# Side-chain replacements in a nanobody designed against a WGR domain-containing protein

The target was a WGR domain-containing protein from *Candidatus* Bandiella numerosa.

Target sequence: MTNSLKYKAKYSSALPVIQSHLWKRYYFESKDRYYIVILQQDLFHEWSIIKCYGGKDNKLGNLIIQSCDSYDEAINEIEEIKKTRKAHKYVLKYRK

Starting nanobody, numbered sequentially along the chain: QVQLVESGGGLVQTGDSLRLSCAASGRTSDIYMMGWFRQAPGKERELVAAIYWSSGTTYYADFAKGRFTISRDNAKNMLYLRMSSLKPEDTAVYYCAAELVIRSPENAGLVTYWGQGTQVTVSS

In silico complex, binder last:
Amino acid sequence: MTNSLKYKAKYSSALPVIQSHLWKRYYFESKDRYYIVILQQDLFHEWSIIKCYGGKDNKLGNLIIQSCDSYDEAINEIEEIKKTRKAHKYVLKYRK
Amino acid sequence: QVQLVESGGGLVQTGDSLRLSCAASGRTSDIYMMGWFRQAPGKERELVAAIYWSSGTTYYADFAKGRFTISRDNAKNMLYLRMSSLKPEDTAVYYCAAELVIRSPENAGLVTYWGQGTQVTVSS
Repeated sequence: MTNSLKYKAKYSSALPVIQSHLWKRYYFESKDRYYIVILQQDLFHEWSIIKCYGGKDNKLGNLIIQSCDSYDEAINEIEEIKKTRKAHKYVLKYRK
Repeated sequence: QVQLVESGGGLVQTGDSLRLSCAASGRTSDIYMMGWFRQAPGKERELVAAIYWSSGTTYYADFAKGRFTISRDNAKNMLYLRMSSLKPEDTAVYYCAAELVIRSPENAGLVTYWGQGTQVTVSS
């Protein structure tokens, strides 16, 4: 189990703090394909990157969930994903 | 979508044991993780224990280690929490939670569904 970066201890348990204002969603697409990246915390409050991608006319896409040791690690990984998607001719359509 | 129904709460004495159950129904094939949370009056909801649904790997909050055991039955879609050596500070509403992975492009991500909760009251 990986640790999340903690800024302040607030609870009787040792769980990392939920910081939902830092959760992000990125939607990339090319002509026939989509690639979605979600940054959020899971039930353990650990930072996770969820990648959902496939063909736009495909009912079932691929799904990868990647655990991250910290928010900073997750942000670094997302910046690498942006570079890779651009290199593969994807355009970032929106982010939230 | 899943529906979660907790049972097994009640009034018990300090030192007693209690077993909580949570029945999951609906789109249970999408369950990634399940867990128990609790919330006492005036406090924030806190994780008690959680389990990765497929592997059975568990995590416990520090206050629960040695006293509480989470378990599941994948075939019946049941989640359990055995609580022993109960203390007045364990008094809370206990919630079952399921985290599902949603694959649709518009809604992809991890989404948590909650039960309505079951009250556990531990008297001194």

All structures and binding effects described here were computed, and none was measured.

## 1. Ser55 to Tyr and Ser104 to Asp

The first round changed the nanobody's Ser55, in CDR2, to Tyr and Ser104, in CDR3, to Asp. Neither serine had a steady contact with the target. Predicted binding was improved, and this design became the template for further replacements. The new side chains also lacked steady contacts, although the binder's Tyr59 now rested against target Tyr7. Any benefit was probably indirect, and the contacts did not explain it.

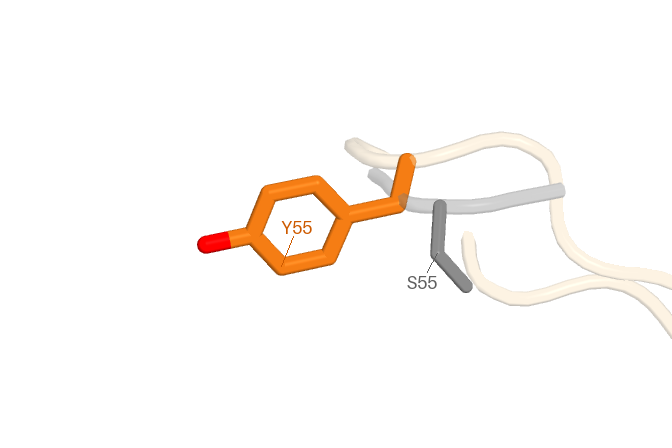
Ser55 to Tyr, with no target residue near enough to be drawn; close-ups show the old side chain in gray, the new one in orange and target residues in blue. Only one of the repeated predictions is pictured each time, with dashes for its possible hydrogen bonds; only those that persist from model to model count as bonds in the text.

## 2. Asn107 to Tyr and Ala108 to Trp

In CDR3, Asn107 was changed to Tyr and Ala108 to Trp. The asparagine had only grazed target Arg25, while the alanine hydrogen-bonded to Arg25 through its backbone and lay against target Cys52. The pair was predicted to be deleterious and was discarded. Tyr107 found no steady partner, and Trp108 met target Tyr27, Ile36 and Tyr94 in a shifted pose, without the alanine's contacts. The indole may have been too large to let the loop sit close to the target's strands.

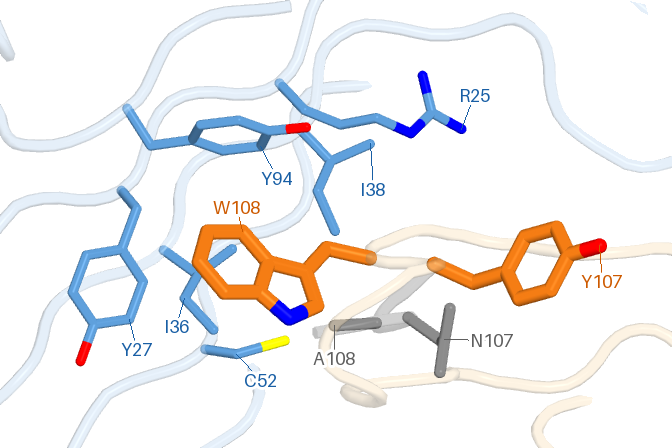
Ala108 to Trp and Asn107 to Tyr, with target Arg25, Tyr27, Ile36, Ile38, Cys52 and Tyr94.

## 3. Glu99 to Leu

Glu99 of CDR3, which touched target Asp42 and Leu43 and hydrogen-bonded to the Leu43 backbone, was changed to Leu. The variant was inferior to the template by the score and was not retained. Leucine reached both target residues but could not form the hydrogen bond, and the binder's Thr112 lost contact with Leu43. This suggested that the exposed backbone of the target loop needed a polar partner more than additional hydrocarbon.

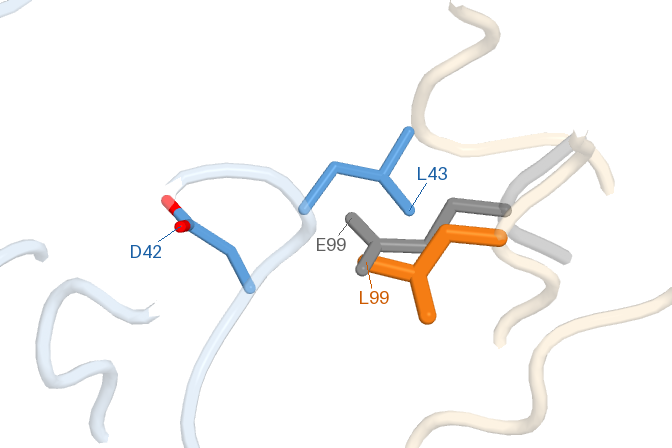
Glu99 to Leu beside target Asp42 and Leu43.

## 4. Leu110 to Gly

This round changed Leu110 of CDR3 to Gly. The leucine had nestled against target Gln40, Asp42 and Ile50, with a hydrogen bond from its backbone to Gln40. Predicted binding was reduced, so leucine stayed. Glycine preserved the hydrogen bond but none of the packing. The binder's Val101 picked up contacts with target Ile50 and Ile65, which apparently did not make up for the missing side chain.

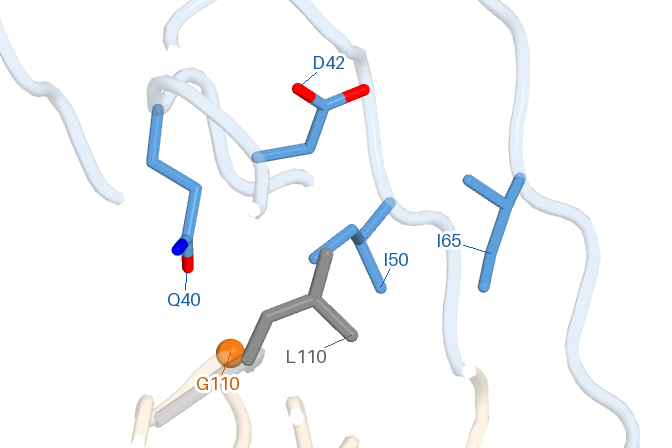
Leu110 to Gly among target Gln40, Asp42, Ile50 and Ile65.

## 5. Tyr59 to Asn

Tyr59 of CDR2 was changed to Asn. It had contacted target Tyr7, Tyr11 and Phe44 and hydrogen-bonded to the Tyr7 backbone. The replacement was predicted to be roughly neutral, and the template was kept. Asn59 still reached Tyr11 and Phe44 but not Tyr7, while the binder's Tyr52 moved against Phe44. The aromatic ring and its link to Tyr7 therefore seemed dispensable.

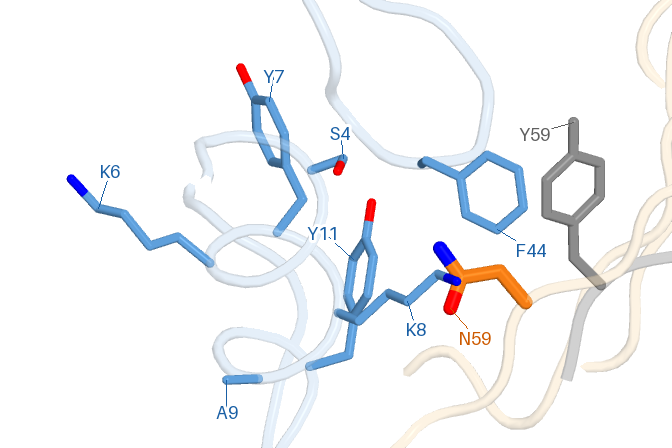
Tyr59 to Asn, with target residues including Tyr7, Ala9, Tyr11 and Phe44.

## 6. Tyr59 to Asp and Glu99 to Val

The same Tyr59 was changed to Asp, and Glu99, the partner of target Asp42 and Leu43, to Val. Together they were predicted to impair binding, and neither was adopted. The pose shifted, leaving Asp59 touching only target Phe44 and Val99 only Leu43. Loss of the glutamate's hydrogen bond was a plausible cause, as in round 3, though a cost from the new charge at position 59 could not be excluded.

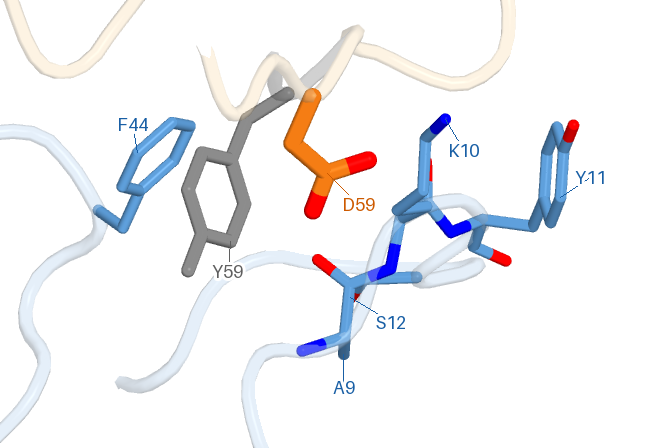
Tyr59 to Asp, with the old binder laid onto the new pose, near target Ala9, Lys10, Tyr11, Ser12 and Phe44.

## 7. Met33 to Gln

Met33 of CDR1, which lay against target Leu43 and Phe44, was changed to Gln. The resulting design was superior by the score and became the template. Glutamine retained both contacts and added hydrogen bonds to target Asp42 and the Leu43 backbone, while the binder's Glu99 gave up its own bond to that backbone. An amide of about methionine's length probably suited this site because it could cover the hydrophobic residues while satisfying the polar groups beside them.

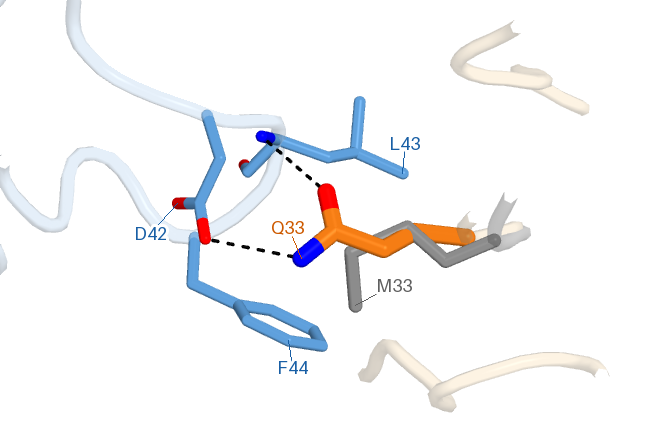
Met33 to Gln next to target Asp42, Leu43 and Phe44.

## 8. Ala97 to Asp and Leu110 to Met

Two CDR3 replacements were combined, Ala97 to Asp and Leu110 to Met. Ala97 had been at the fringe of target Leu43, and Leu110 had sat against target Gln40, Asp42 and Ile50. Predicted binding was greatly reduced, and the template stood. No reliable pose emerged, so new contacts could not be assigned. A carboxylate at the largely buried base of CDR3 may have been disruptive, but its effect could not be separated from that of methionine.

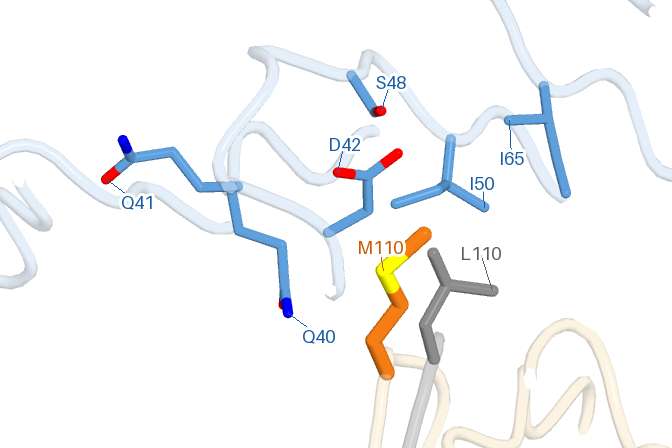
Leu110 to Met, with target Gln40, Gln41, Asp42, Ser48, Ile50 and Ile65.

## 9. Gln33 to Met and Ala108 to Pro

Here Gln33 was changed to Met and Ala108 to Pro. The glutamine had hydrogen-bonded to target Asp42 and the Leu43 backbone, and the alanine had engaged target Arg25 and Cys52. This design was far inferior by the score and was set aside. Met33 lost the glutamine's hydrogen bonds, whereas Pro108 kept the alanine's contacts and added target Ile36 and Ile38. Undoing round 7 probably accounted for part of the decline. Proline may also have strained the loop, although its contacts revealed no defect.

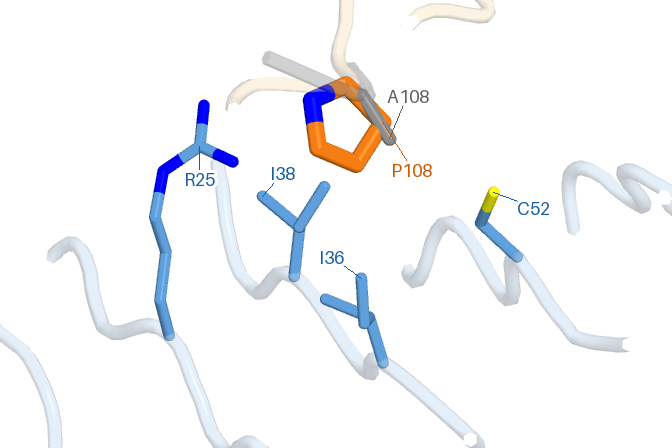
Ala108 to Pro facing target Arg25, Ile36, Ile38 and Cys52.

## 10. Thr57 to Ser and Val101 to Ala

Thr57 of CDR2, which had no steady target contact, was changed to Ser, and Val101 of CDR3, which touched target Leu63, to Ala. The combination was predicted to be beneficial and was carried forward. Ser57 met target Tyr7 and hydrogen-bonded to its backbone. Ala101 still reached Leu63, and the binder's Arg103 gained a hydrogen bond to the backbone of target Gly61. Smaller side chains may have let the loops settle closer, but neither replacement was tested alone.

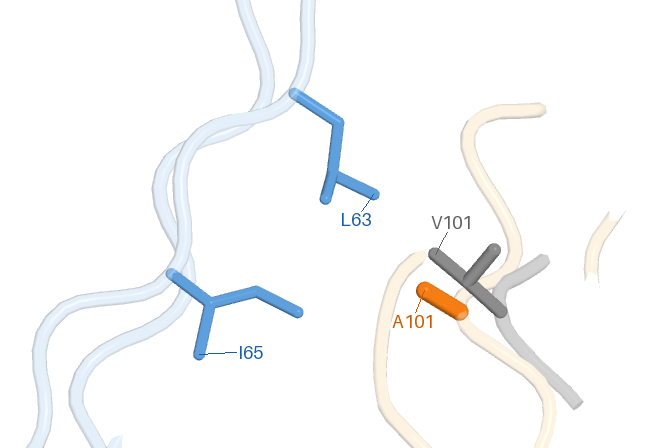
Val101 to Ala near target Leu63 and Ile65.

## 11. Gln33 to Arg and Tyr59 to Gly

Gln33 was changed to Arg and Tyr59 to Gly. The glutamine had engaged target Asp42, Leu43 and Phe44, and the tyrosine by now lay against target Lys10, Ser12, Leu15 and Phe44. These replacements were predicted to improve binding, and both entered the template.

In a shifted pose, Arg33 formed a salt bridge with Asp42 and stayed against Phe44, while Gly59 only brushed target Ala9. The binder's Glu99 regained its bond to the Leu43 backbone, and framework residues Phe37 and Leu47 met target Leu15 and Phe44, respectively. Charge pairing was a likely contributor, although removing the tyrosine ring may also have made room for the new pose.

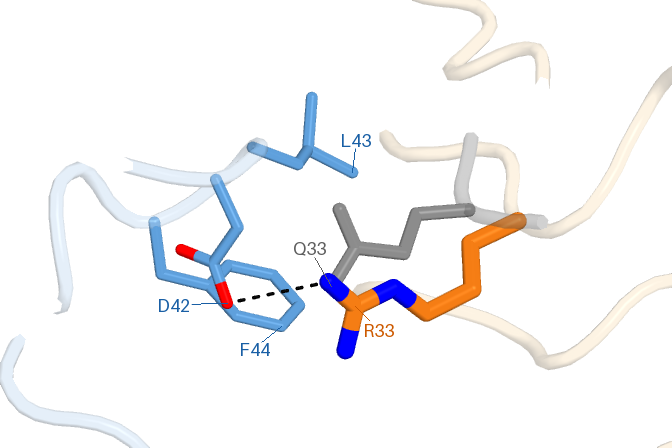
Gln33 to Arg alongside target Asp42, Leu43 and Phe44.

## 12. Tyr32 to Gly and Glu99 to Phe

Tyr32 of CDR1, which rested on target Ile65, was changed to Gly, and Glu99, bonded to the backbone of target Leu43, to Phe. The pair was predicted to be strongly deleterious and was dropped. The complex could not be modelled with confidence. Removing the ring over Ile65 and substituting a bulky nonpolar group for the carboxylate could each have contributed.

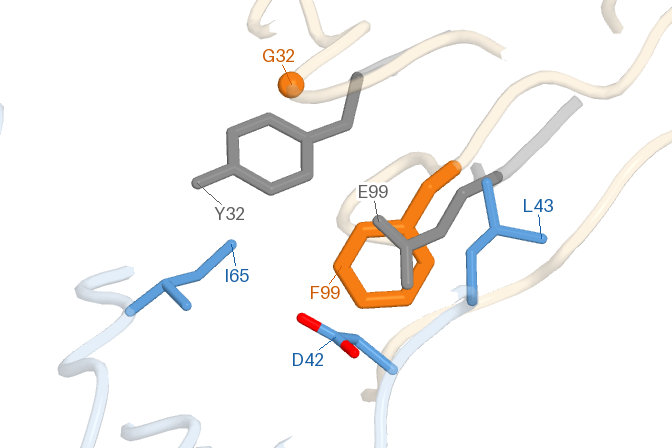
Glu99 to Phe and Tyr32 to Gly, with target Asp42, Leu43 and Ile65.

## 13. Gly59 to Tyr and Glu99 to Leu

Gly59, in marginal contact with target Ala9, was changed to Tyr, and Glu99, which touched and hydrogen-bonded to target Leu43, to Leu. Predicted binding was reduced, leaving the template as it was. The pose moved, with Tyr59 skimming target Tyr11 and Ser12 and Leu99 lying against Asp42 and Phe44. The binder lost both the Arg33 salt bridge and the backbone-to-backbone bond between its Arg103 and target Gly61. Glu99 may thus have helped hold the pose that supported those interactions.

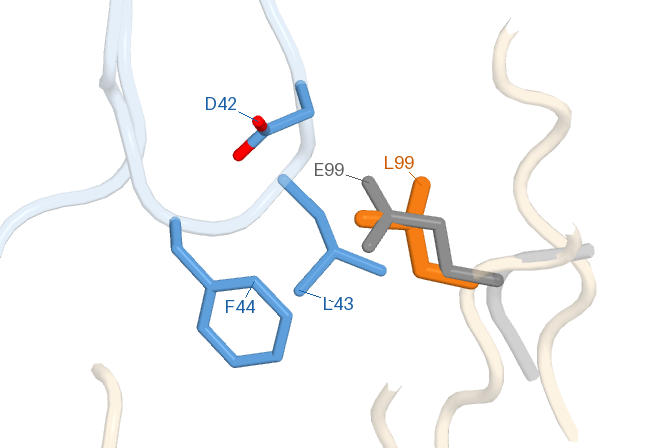
Glu99 to Leu, with target Asp42, Leu43 and Phe44.

## 14. Arg33 to Lys and Asn107 to Gln

Two conservative replacements followed, Arg33 to Lys and Asn107 to Gln. The arginine had paired with target Asp42 and touched Phe44, while the asparagine had made glancing contact with target Arg25. By the score, the variant was inferior, and it was not kept. Both new residues reproduced the old contacts, but the binder's Arg103 lost its backbone-to-backbone bond with target Gly61. Arginine's broad guanidinium group may have fitted better than lysine's amine, though the local contacts did not identify a cause.

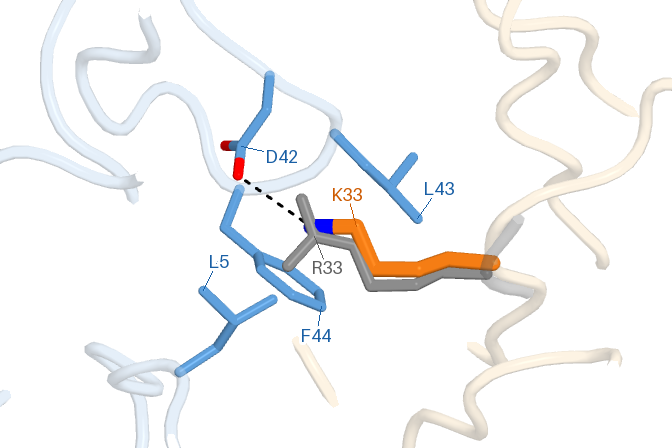
Arg33 to Lys, with target Leu5, Asp42, Leu43 and Phe44.

## 15. Tyr32 to Ala and Leu110 to Tyr

Tyr32 was changed to Ala and Leu110 to Tyr. Both had touched target Ile65, and the leucine had also contacted target Gln40, Asp42 and Ile50. The changes were predicted to impair binding severely, so the template was retained. Ala32 had no steady partner. Tyr110 kept the leucine's contacts and added target Ser48, but the pose shifted and the backbone pairing with target Gly61 disappeared. Crowding at position 110, lost cover over Ile65, or both may have been responsible.

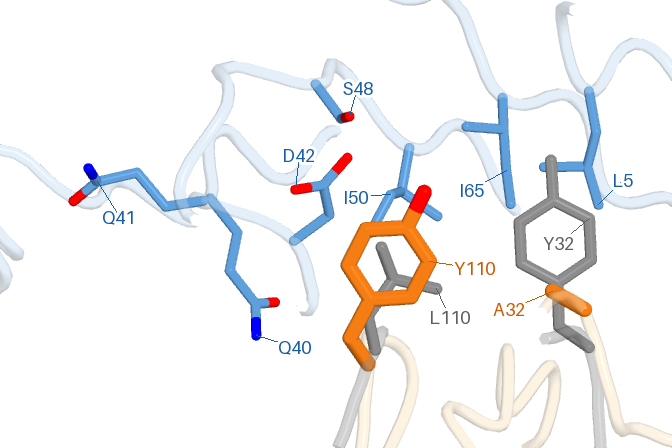
Leu110 to Tyr and Tyr32 to Ala, with target residues including Gln40, Asp42, Ser48, Ile50 and Ile65.

## 16. Glu99 to Leu and Glu106 to Tyr

Glu99, the hydrogen-bond partner of target Leu43, was changed to Leu, together with Glu106 to Tyr at a CDR3 position without steady target contact. Predicted binding was sharply reduced, and both replacements were discarded. Tyr106 likewise found no partner. As in round 13, Leu99 lay against target Asp42 and Phe44 in a shifted pose that lacked the salt bridge and the Gly61 backbone pairing. The recurrence pointed to position 99, although Tyr106 may have added to the loss.

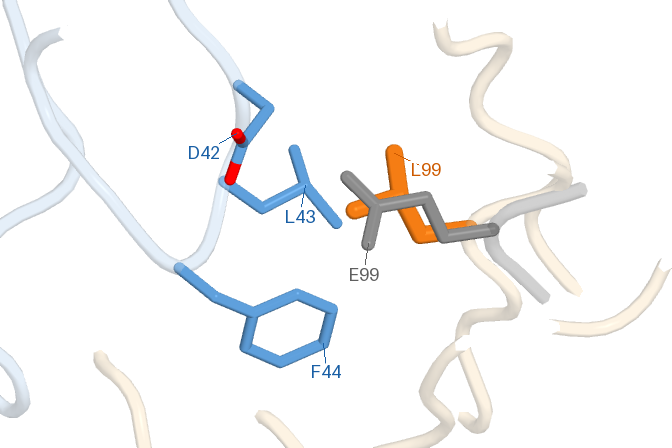
Glu99 to Leu in the vicinity of target Asp42, Leu43 and Phe44.

## 17. Arg33 to Asn and Glu99 to His

Arg33 was changed to Asn and Glu99 to His. They had supplied the salt bridge to target Asp42 and the hydrogen bond to the target's Leu43 backbone, respectively. The design was markedly inferior by the score and did not displace the template. In the altered pose, Asn33 touched Leu43 and Phe44 and His99 touched Asp42 and Leu43, but neither formed a polar bond. A new bond from the binder's Tyr52 to Asp42 apparently did not compensate. Polarity alone seemed insufficient without suitable reach and geometry.

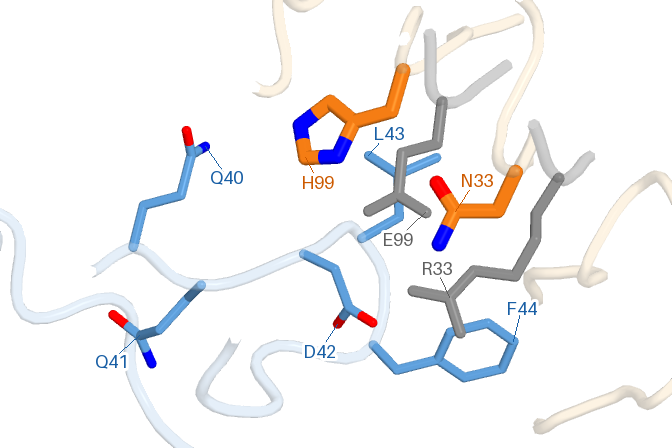
Arg33 to Asn and Glu99 to His, with target Gln40, Gln41, Asp42, Leu43 and Phe44.

## The best design and the preferences of the target

The best design came from round 11. It was far superior to the starting nanobody by the score and had a confidently predicted interface. It carried Met33 to Arg, Ser55 to Tyr, Thr57 to Ser, Tyr59 to Gly, Val101 to Ala and Ser104 to Asp.

Final sequence: QVQLVESGGGLVQTGDSLRLSCAASGRTSDIYRMGWFRQAPGKERELVAAIYWSYGSTGYADFAKGRFTISRDNAKNMLYLRMSSLKPEDTAVYYCAAELAIRDPENAGLVTYWGQGTQVTVSS

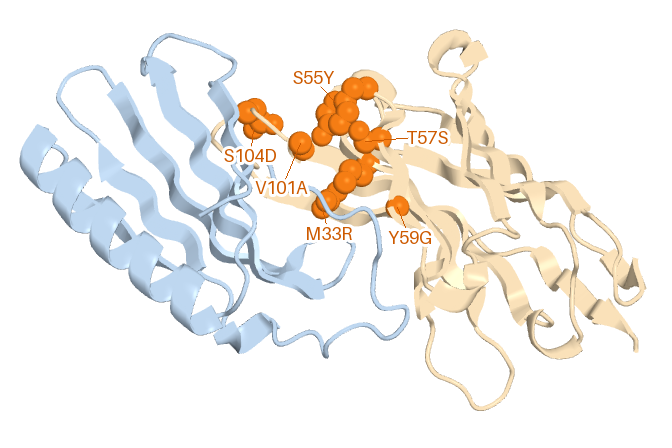
The final complex, with the target in pale blue, the binder in pale orange and side chains that differ from the start as orange spheres.

The predictions favored polar partners for target Asp42 and the Leu43 backbone, surrounded by hydrophobic packing. At binder position 33, a long hydrogen-bond donor suited Asp42: glutamine outperformed methionine, and arginine featured in the best design. Position 99 favored glutamate, since every variant that replaced it was inferior. Around this pair, the binder's Phe37, Leu47 and Ala50 covered target Leu15, Leu43 and Phe44, while framework residues including Glu46 and Leu47 hydrogen-bonded to target Ser13.

Across the target's strands, the predictions favored leucine at binder position 110 against Ile50, a small residue at 108 near Cys52, and tyrosine at 32 over Ile65, although the last two were only varied alongside other replacements. The binder's Pro105 lay on target Tyr34, and the backbones of Arg103, Ala108 and Leu110 bonded to target Gly61, Arg25 and Gln40, respectively. Position 59 did not need a large side chain. The predictions argued against nonpolar residues at 99, removal of the side chain at 110, and combinations that put bulky rings at 108 or 110, even when those rings reached additional target residues.